The target is an S-protein homolog from Linum.

Target sequence: MMMMMKRKLVVLAATLLIMAARPSDAFPSTVYIENWMTTDRALSAHCRSRDSDIGEHSLPMGAHLEWSFELDMFDRTLFWCDLAAAGEWLRFDAYKGKDSHKLGSFAHYVVKDDGVYLLDGENEQLKGQWNR

Starting binder: YEDRIFRGLEGRSDEERIRYLYRELKRLERAQRAGRGSSRRFRRLYRRVRADYVRALRRYARAQ

Folding the sequences together gives this model.
Amino acid sequence: MMMMMKRKLVVLAATLLIMAARPSDAFPSTVYIENWMTTDRALSAHCRSRDSDIGEHSLPMGAHLEWSFELDMFDRTLFWCDLAAAGEWLRFDAYKGKDSHKLGSFAHYVVKDDGVYLLDGENEQLKGQWNR
Amino acid sequence: YEDRIFRGLEGRSDEERIRYLYRELKRLERAQRAGRGSSRRFRRLYRRVRADYVRALRRYARAQ
């Protein structure tokens, strides 16, 4: 009886070590949003997920917002952002767990006069346009 | 590993640095997914490469 308990305990410990090691070893994913608009006006950014509220931030021209998080093991992570400037607004999905292979650990956005763009080192991809 | 990445930056313009550093970020992400990047030191390397990428991009954008 004691020997069987030791064997079960060893299996439990090994399982817990595997699960504990995986979350602590991953790169945290980071979203980065920069205000690249050419007008001297602040960008309001409010980013959220079901479980997190990054808060409302006012970003002067050239400023940025960034936050980091660990991915959901089941690819259910979703951060969406509401952007506003000078009476205009837009909403876009800043990070979807199902896109983690493409986005990686660093999702880098810049906000221009016509909308928000995702940067991938060489190219810019339009992700949202201002609404009136 | 670190020395290889930062030797690769020698003599590059900001435009070249942006391309190079982005590729290195993706290489580090792939290595981490394959189980090679488990240390605090490896995470620090990733953040350093990312910081250099962002700085190069900002310099390039200002020069335009």

Every structure here was computed, and every effect comes from comparing the scores of predicted interfaces, with nothing measured.

The first variant was Y46->F, in the binder's third helix, where the tyrosine lay against the target's F27 and S105. It was strongly disfavored by the calculation. The binder could no longer be placed reliably. The edit removed only a hydroxyl, so polarity may have mattered here, though the contacts did not show why.

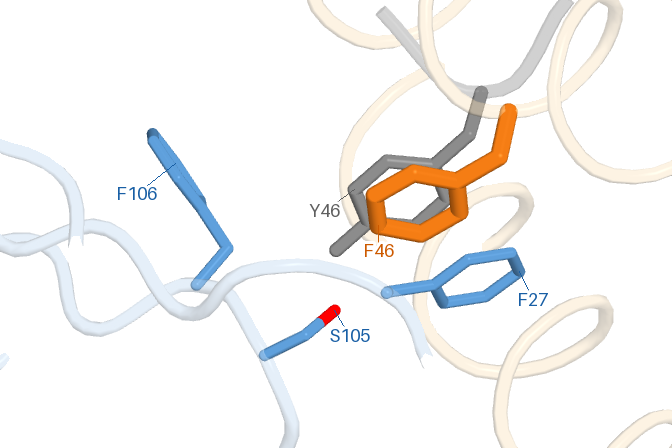
Y46->F near F27, S105 and F106, with the old side chain gray, the new one orange and target residues blue. These views use one predicted model apiece and draw its polar contacts as dashes; only those that persist from model to model count as bonds in the text.

R43->I, on the same helix, replaced an arginine that touched the target's F27 and hydrogen-bonded to the backbone of S24. The predicted effect was neutral. Isoleucine kept the F27 contact without the bond, which suggested the bond was dispensable.

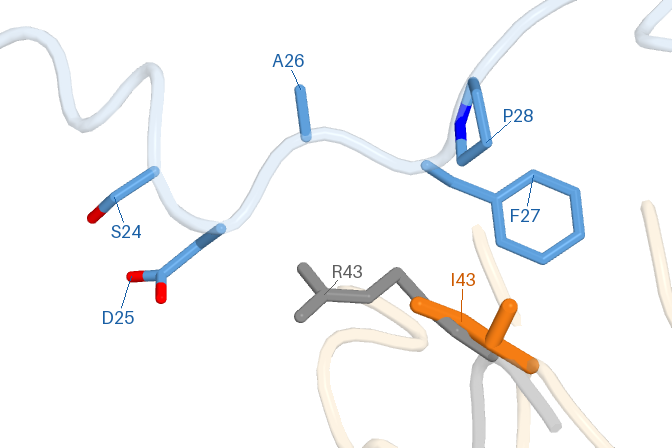
R43->I beside target residues S24 through P28.

E15->R reversed a charge in the second helix, at a position with no lasting target contact. This variant was predicted to bind better and became the working design. The arginine only grazed the target's E122, while binder Y22 gained a hydrogen bond to D120 and binder R50 a salt bridge to E66. Removing a negative charge near the acidic E122 probably helped.

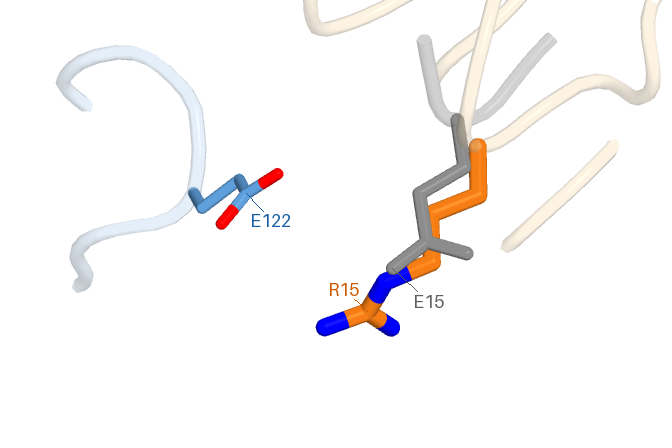
E15->R and the target's E122.

Further along that helix, E29->R changed a glutamate that touched the target's S105 and hydrogen-bonded to its backbone. The result was far inferior by the score. No dependable binding mode emerged; a longer, positive side chain may have been hard to accommodate there.

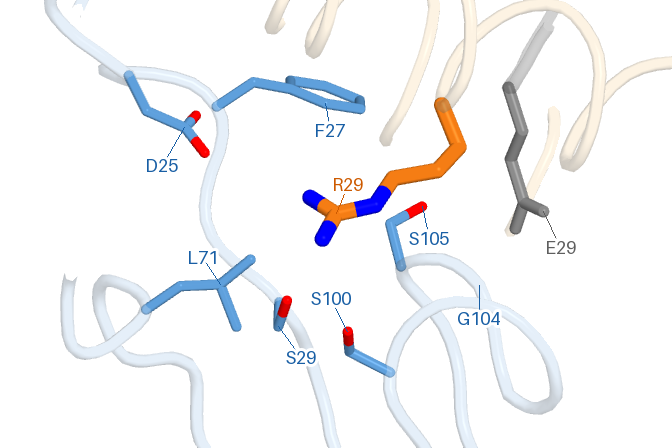
E29->R among target residues including F27, G104 and S105.

R50->E altered a third-helix arginine that hydrogen-bonded to the target's T30, paired with E66 and rested against F106. The edit was computed to be highly unfavorable, and the binder's position became uncertain. Glutamate would be expected to repel E66 and to lack arginine's reach and hydrogen-bond donors.

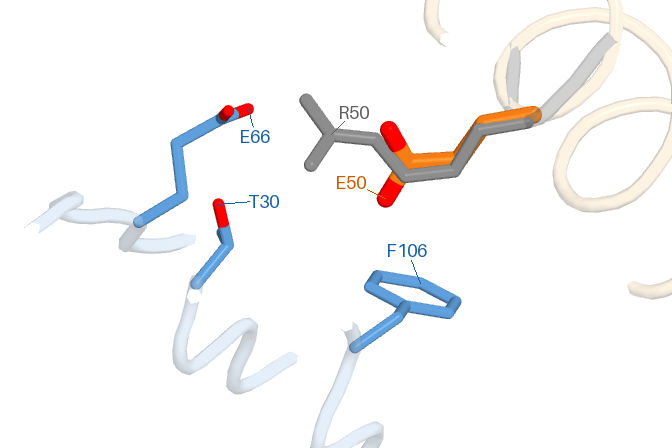
R50->E laid onto the earlier design's pose, with target T30, E66 and F106.

Next came L9->Y + R15->E + R19->L + A61->Y. In the binder, L9 was away from the interface, R15 brushed the target's E122, R19 formed a salt bridge with it, and A61 touched W36. The combination was predicted to bind worse. Y61 added a hydrogen bond to the W36 backbone and Y9 touched nothing, but the salt bridge disappeared, as did binder Y22's bond to D120. Making the surface facing E122 more negative was a plausible cause, though no edit could be singled out.

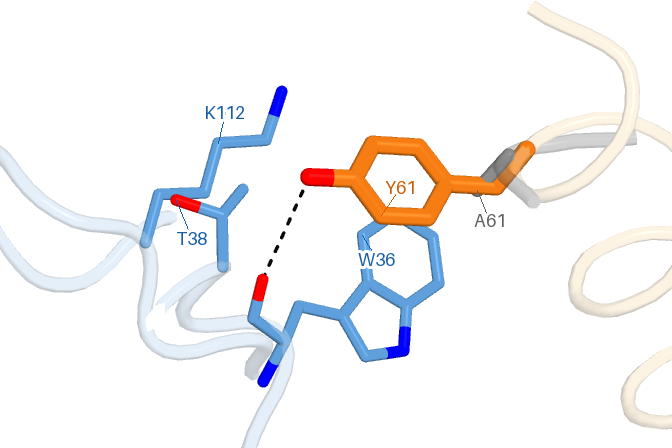
A61->Y with target W36, T38 and K112.

L57->H changed a third-helix leucine that leaned on the target's L119. The calculation favored it, and it joined the working design. Histidine kept that contact, reached H108 and hydrogen-bonded to the backbone of G121, while binder I18 settled against G121 and E122. A compact ring with polar nitrogens apparently suited a spot offering both a greasy side chain and exposed backbone.

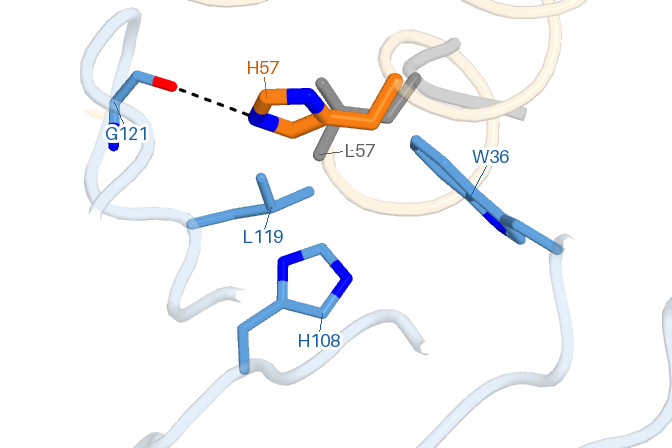
L57->H with target W36, H108, L119 and G121.

Q32->N shortened a second-helix side chain that touched the target's A26 and F27. The score was essentially unmoved, so glutamine stayed. Asparagine reached only F27, implying that the A26 contact counted for little.

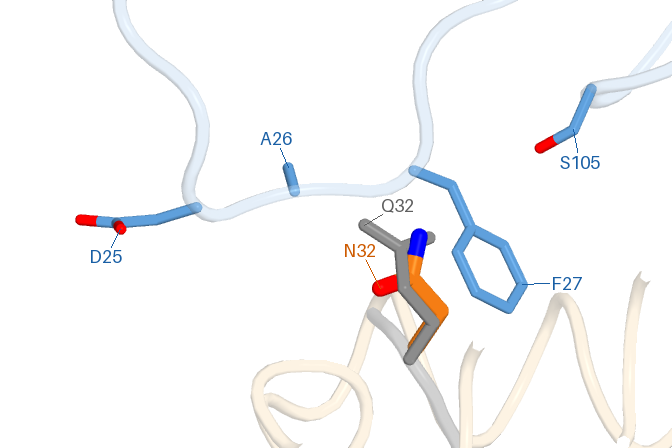
Q32->N near target D25, A26, F27 and S105.

I18->S, also in the second helix, replaced the isoleucine lying against the target's G121 and E122. The predicted effect was strongly negative. Serine made no lasting contact, and the binder lost hydrogen bonds from Y22 to D120 and from Y53 and H57 to the G121 backbone. The isoleucine's bulk probably held this target loop in place for its neighbors.

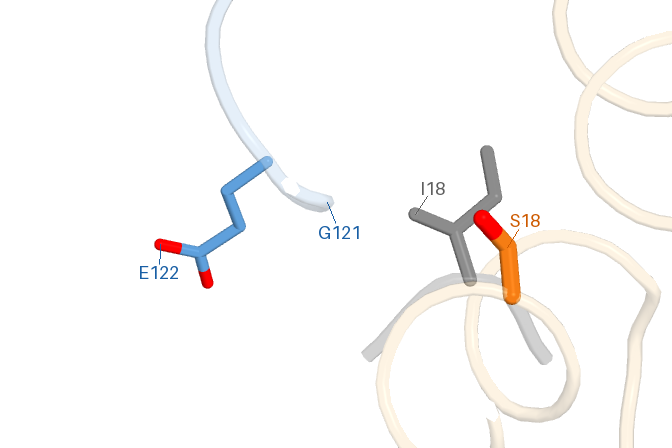
I18->S with target G121 and E122.

V54->I added a carbon to a third-helix residue touching the target's Y32 and F106. The calculation showed no real preference, and valine was kept. Isoleucine met the same two rings, so either branched hydrophobic side chain seemed adequate.

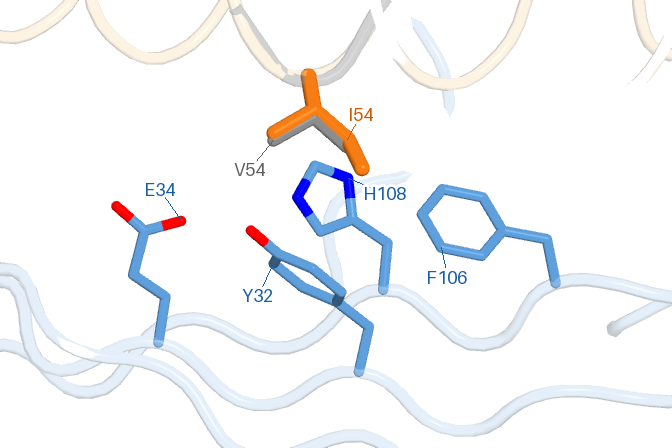
V54->I with target Y32, E34, F106 and H108.

R19->K exchanged the second-helix arginine salt-bridged to the target's E122 for another positive residue. Predicted binding stayed about level. Lysine still touched E122 but formed no bridge, hinting that this particular pairing was optional.

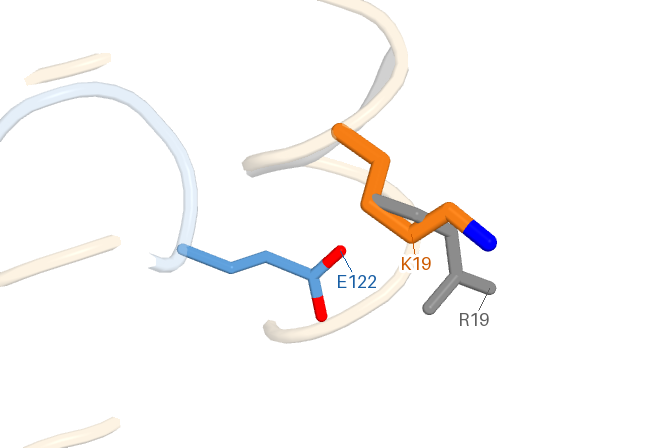
R19->K and the target's E122.

G37->N lay in the loop between the second and third helices, where glycine skimmed the target's D25 and F27. This too was computed to be neutral. Asparagine made no persistent contact, as might be expected at the rim of an interface.

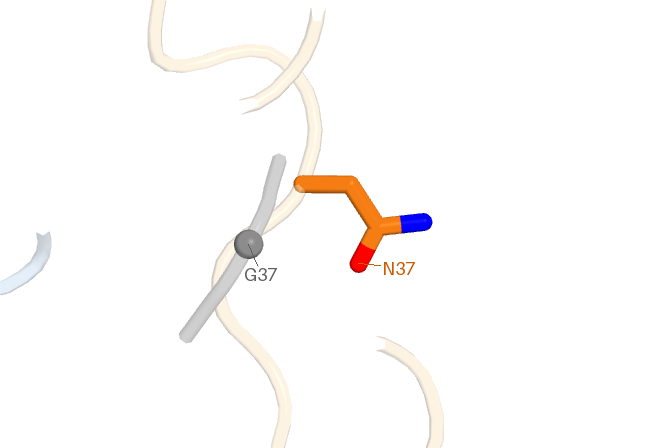
G37->N, with no target residue close enough to draw.

H57->F replaced the histidine that touched the target's H108 and L119 and bonded to the G121 backbone. The variant was disfavored by the calculation. Phenylalanine kept both side-chain contacts and added V110, but could not make the hydrogen bond; binder Y22 and R50 also lost their links to D120 and E66. Since leucine had likewise trailed histidine, polarity seemed more valuable here than extra hydrophobic surface.

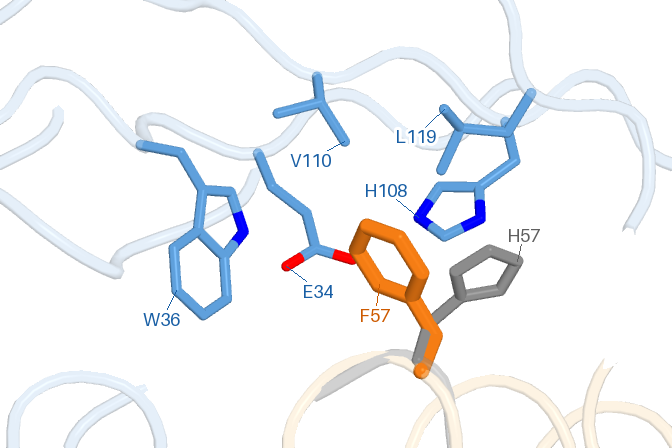
H57->F, with the old binder laid onto the new pose, near target H108, V110 and L119.

In G37->D + F42->L + Y46->F + R58->H, the loop glycine had been skimming the target's D25 and F27, and both aromatics had touched F27. Binder R58, in the third helix, had hydrogen-bonded to Y32 and formed a salt bridge with E34. The set was inferior by the score. L42 and F46 still met F27, but D37 touched nothing and H58 only brushed E34 and W36. Losing the arginine's polar contacts may have hurt, as may Y46->F, already costly alone in the starting design.

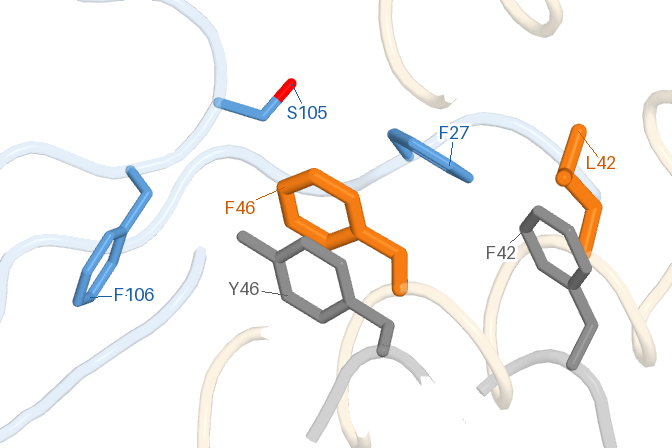
Y46->F and F42->L with target F27, S105 and F106.

Another variant combined R12->K + R17->Q + Y46->Q + V54->I. Neither binder arginine, one in the first loop and one in the second helix, had a lasting target contact; Y46 touched the target's F27, and V54 touched Y32 and F106. The predicted effect was positive, and all four edits entered the working design.

The binder shifted on the target. K12 and Q17 stayed clear of it, I54 kept both aromatic partners, and Q46 just reached S105. Binder E29 traded S105 for F27, while binder R33 met F27 and hydrogen-bonded to the S100 backbone. V54->I had been neutral alone, so the smaller, polar residue at 46 may have allowed the shift, but that edit was never isolated.

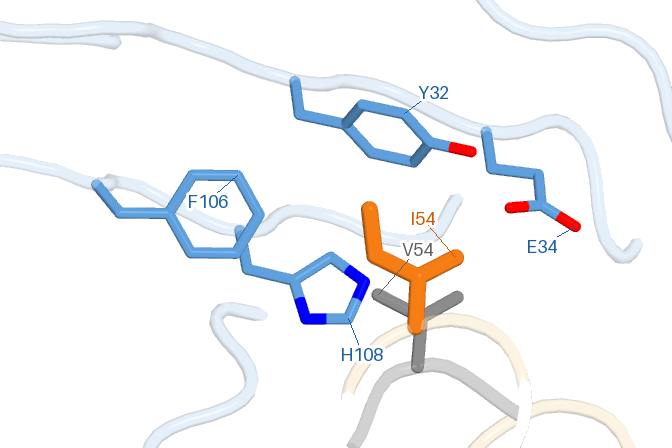
V54->I with target Y32, E34, F106 and H108.

Y22->L replaced the second-helix tyrosine that lay along the target's D120 and G121 and hydrogen-bonded to D120. It was predicted to bind much worse. Leucine touched only D120, with no bond, and a new salt bridge from binder K26 to D120 did not compensate. Both the ring's reach and its hydroxyl probably mattered.

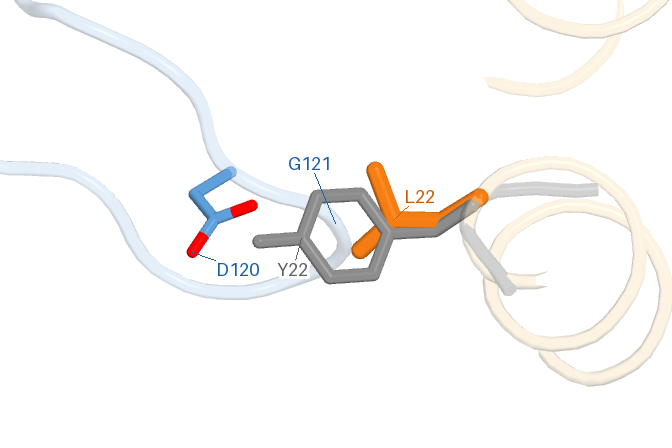
Y22->L with target D120 and G121.

R15->A trimmed an arginine that by now formed a salt bridge with the target's E122. The variant was roughly equal by the score, and arginine remained. Alanine scarcely reached E122, suggesting that the earlier gain here came mostly from removing glutamate.

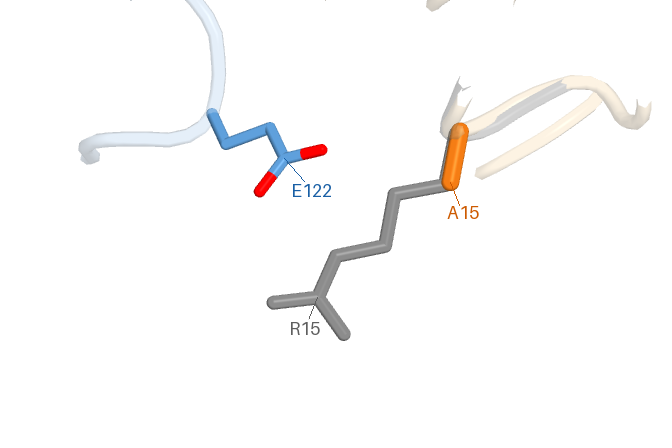
R15->A and the target's E122.

R50->H changed the arginine that now hydrogen-bonded to the target's T30 and to both the side chain and backbone of S105, while resting against F106. The calculation disfavored it heavily. Histidine touched Y32 and F106 but made none of those bonds. Taken with the glutamate variant, this pointed to a need for arginine's length and multiple donors.

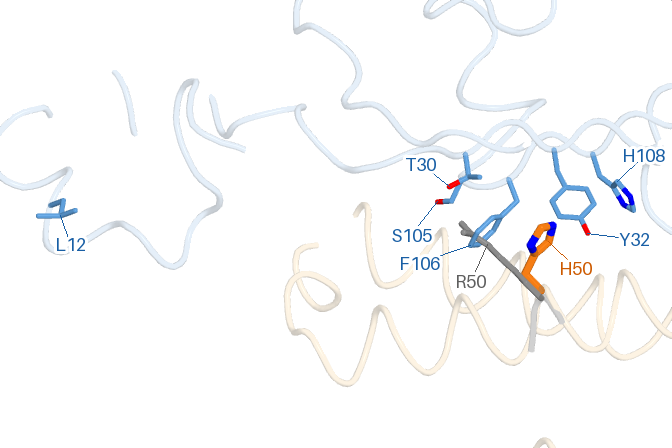
R50->H with target residues including T30, Y32, S105 and F106.

The best design carried R12->K + E15->R + R17->Q + Y46->Q + V54->I + L57->H. It was far superior to the start by the score, with a confidently predicted interface.

Final binder: YEDRIFRGLEGKSDREQIRYLYRELKRLERAQRAGRGSSRRFRRLQRRVRADYIRAHRRYARAQ

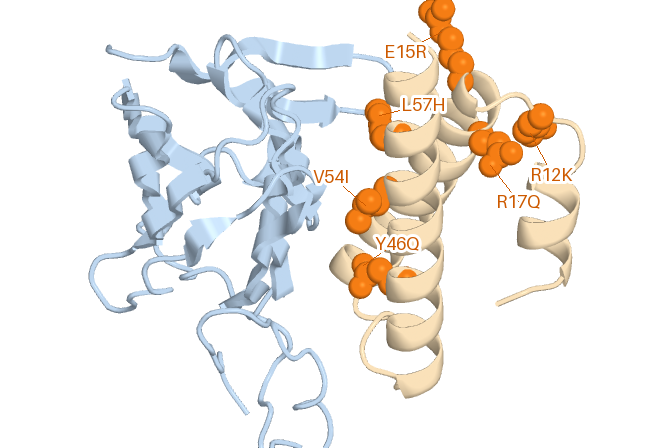
The final complex, with the target pale blue, the binder pale orange and side chains that differ from the start as orange spheres.

The predictions favored a binder that gripped the target's D120 to E122 loop from two helices. That called for a bulky hydrophobic residue at binder position 18, tyrosine at 22 to bond with D120, and histidine at 57, which joined Y53 in bonding to the G121 backbone. On the neighboring strands, they favored arginine at 50 to reach T30 and S105, and valine or isoleucine at 54 against Y32 and F106. Arginine at 58, facing Y32 and E34, and glutamine at 46 had support only from combined edits.

The calculation disfavored an acid at binder position 15, near the target's E122, although individual salt bridges to E122 appeared optional. It also disfavored serine at 18, leucine at 22, arginine at 29, phenylalanine at 46 or 57, and glutamate or histidine at 50. The peripheral positions 32, 37 and 43 tolerated the single edits tried there.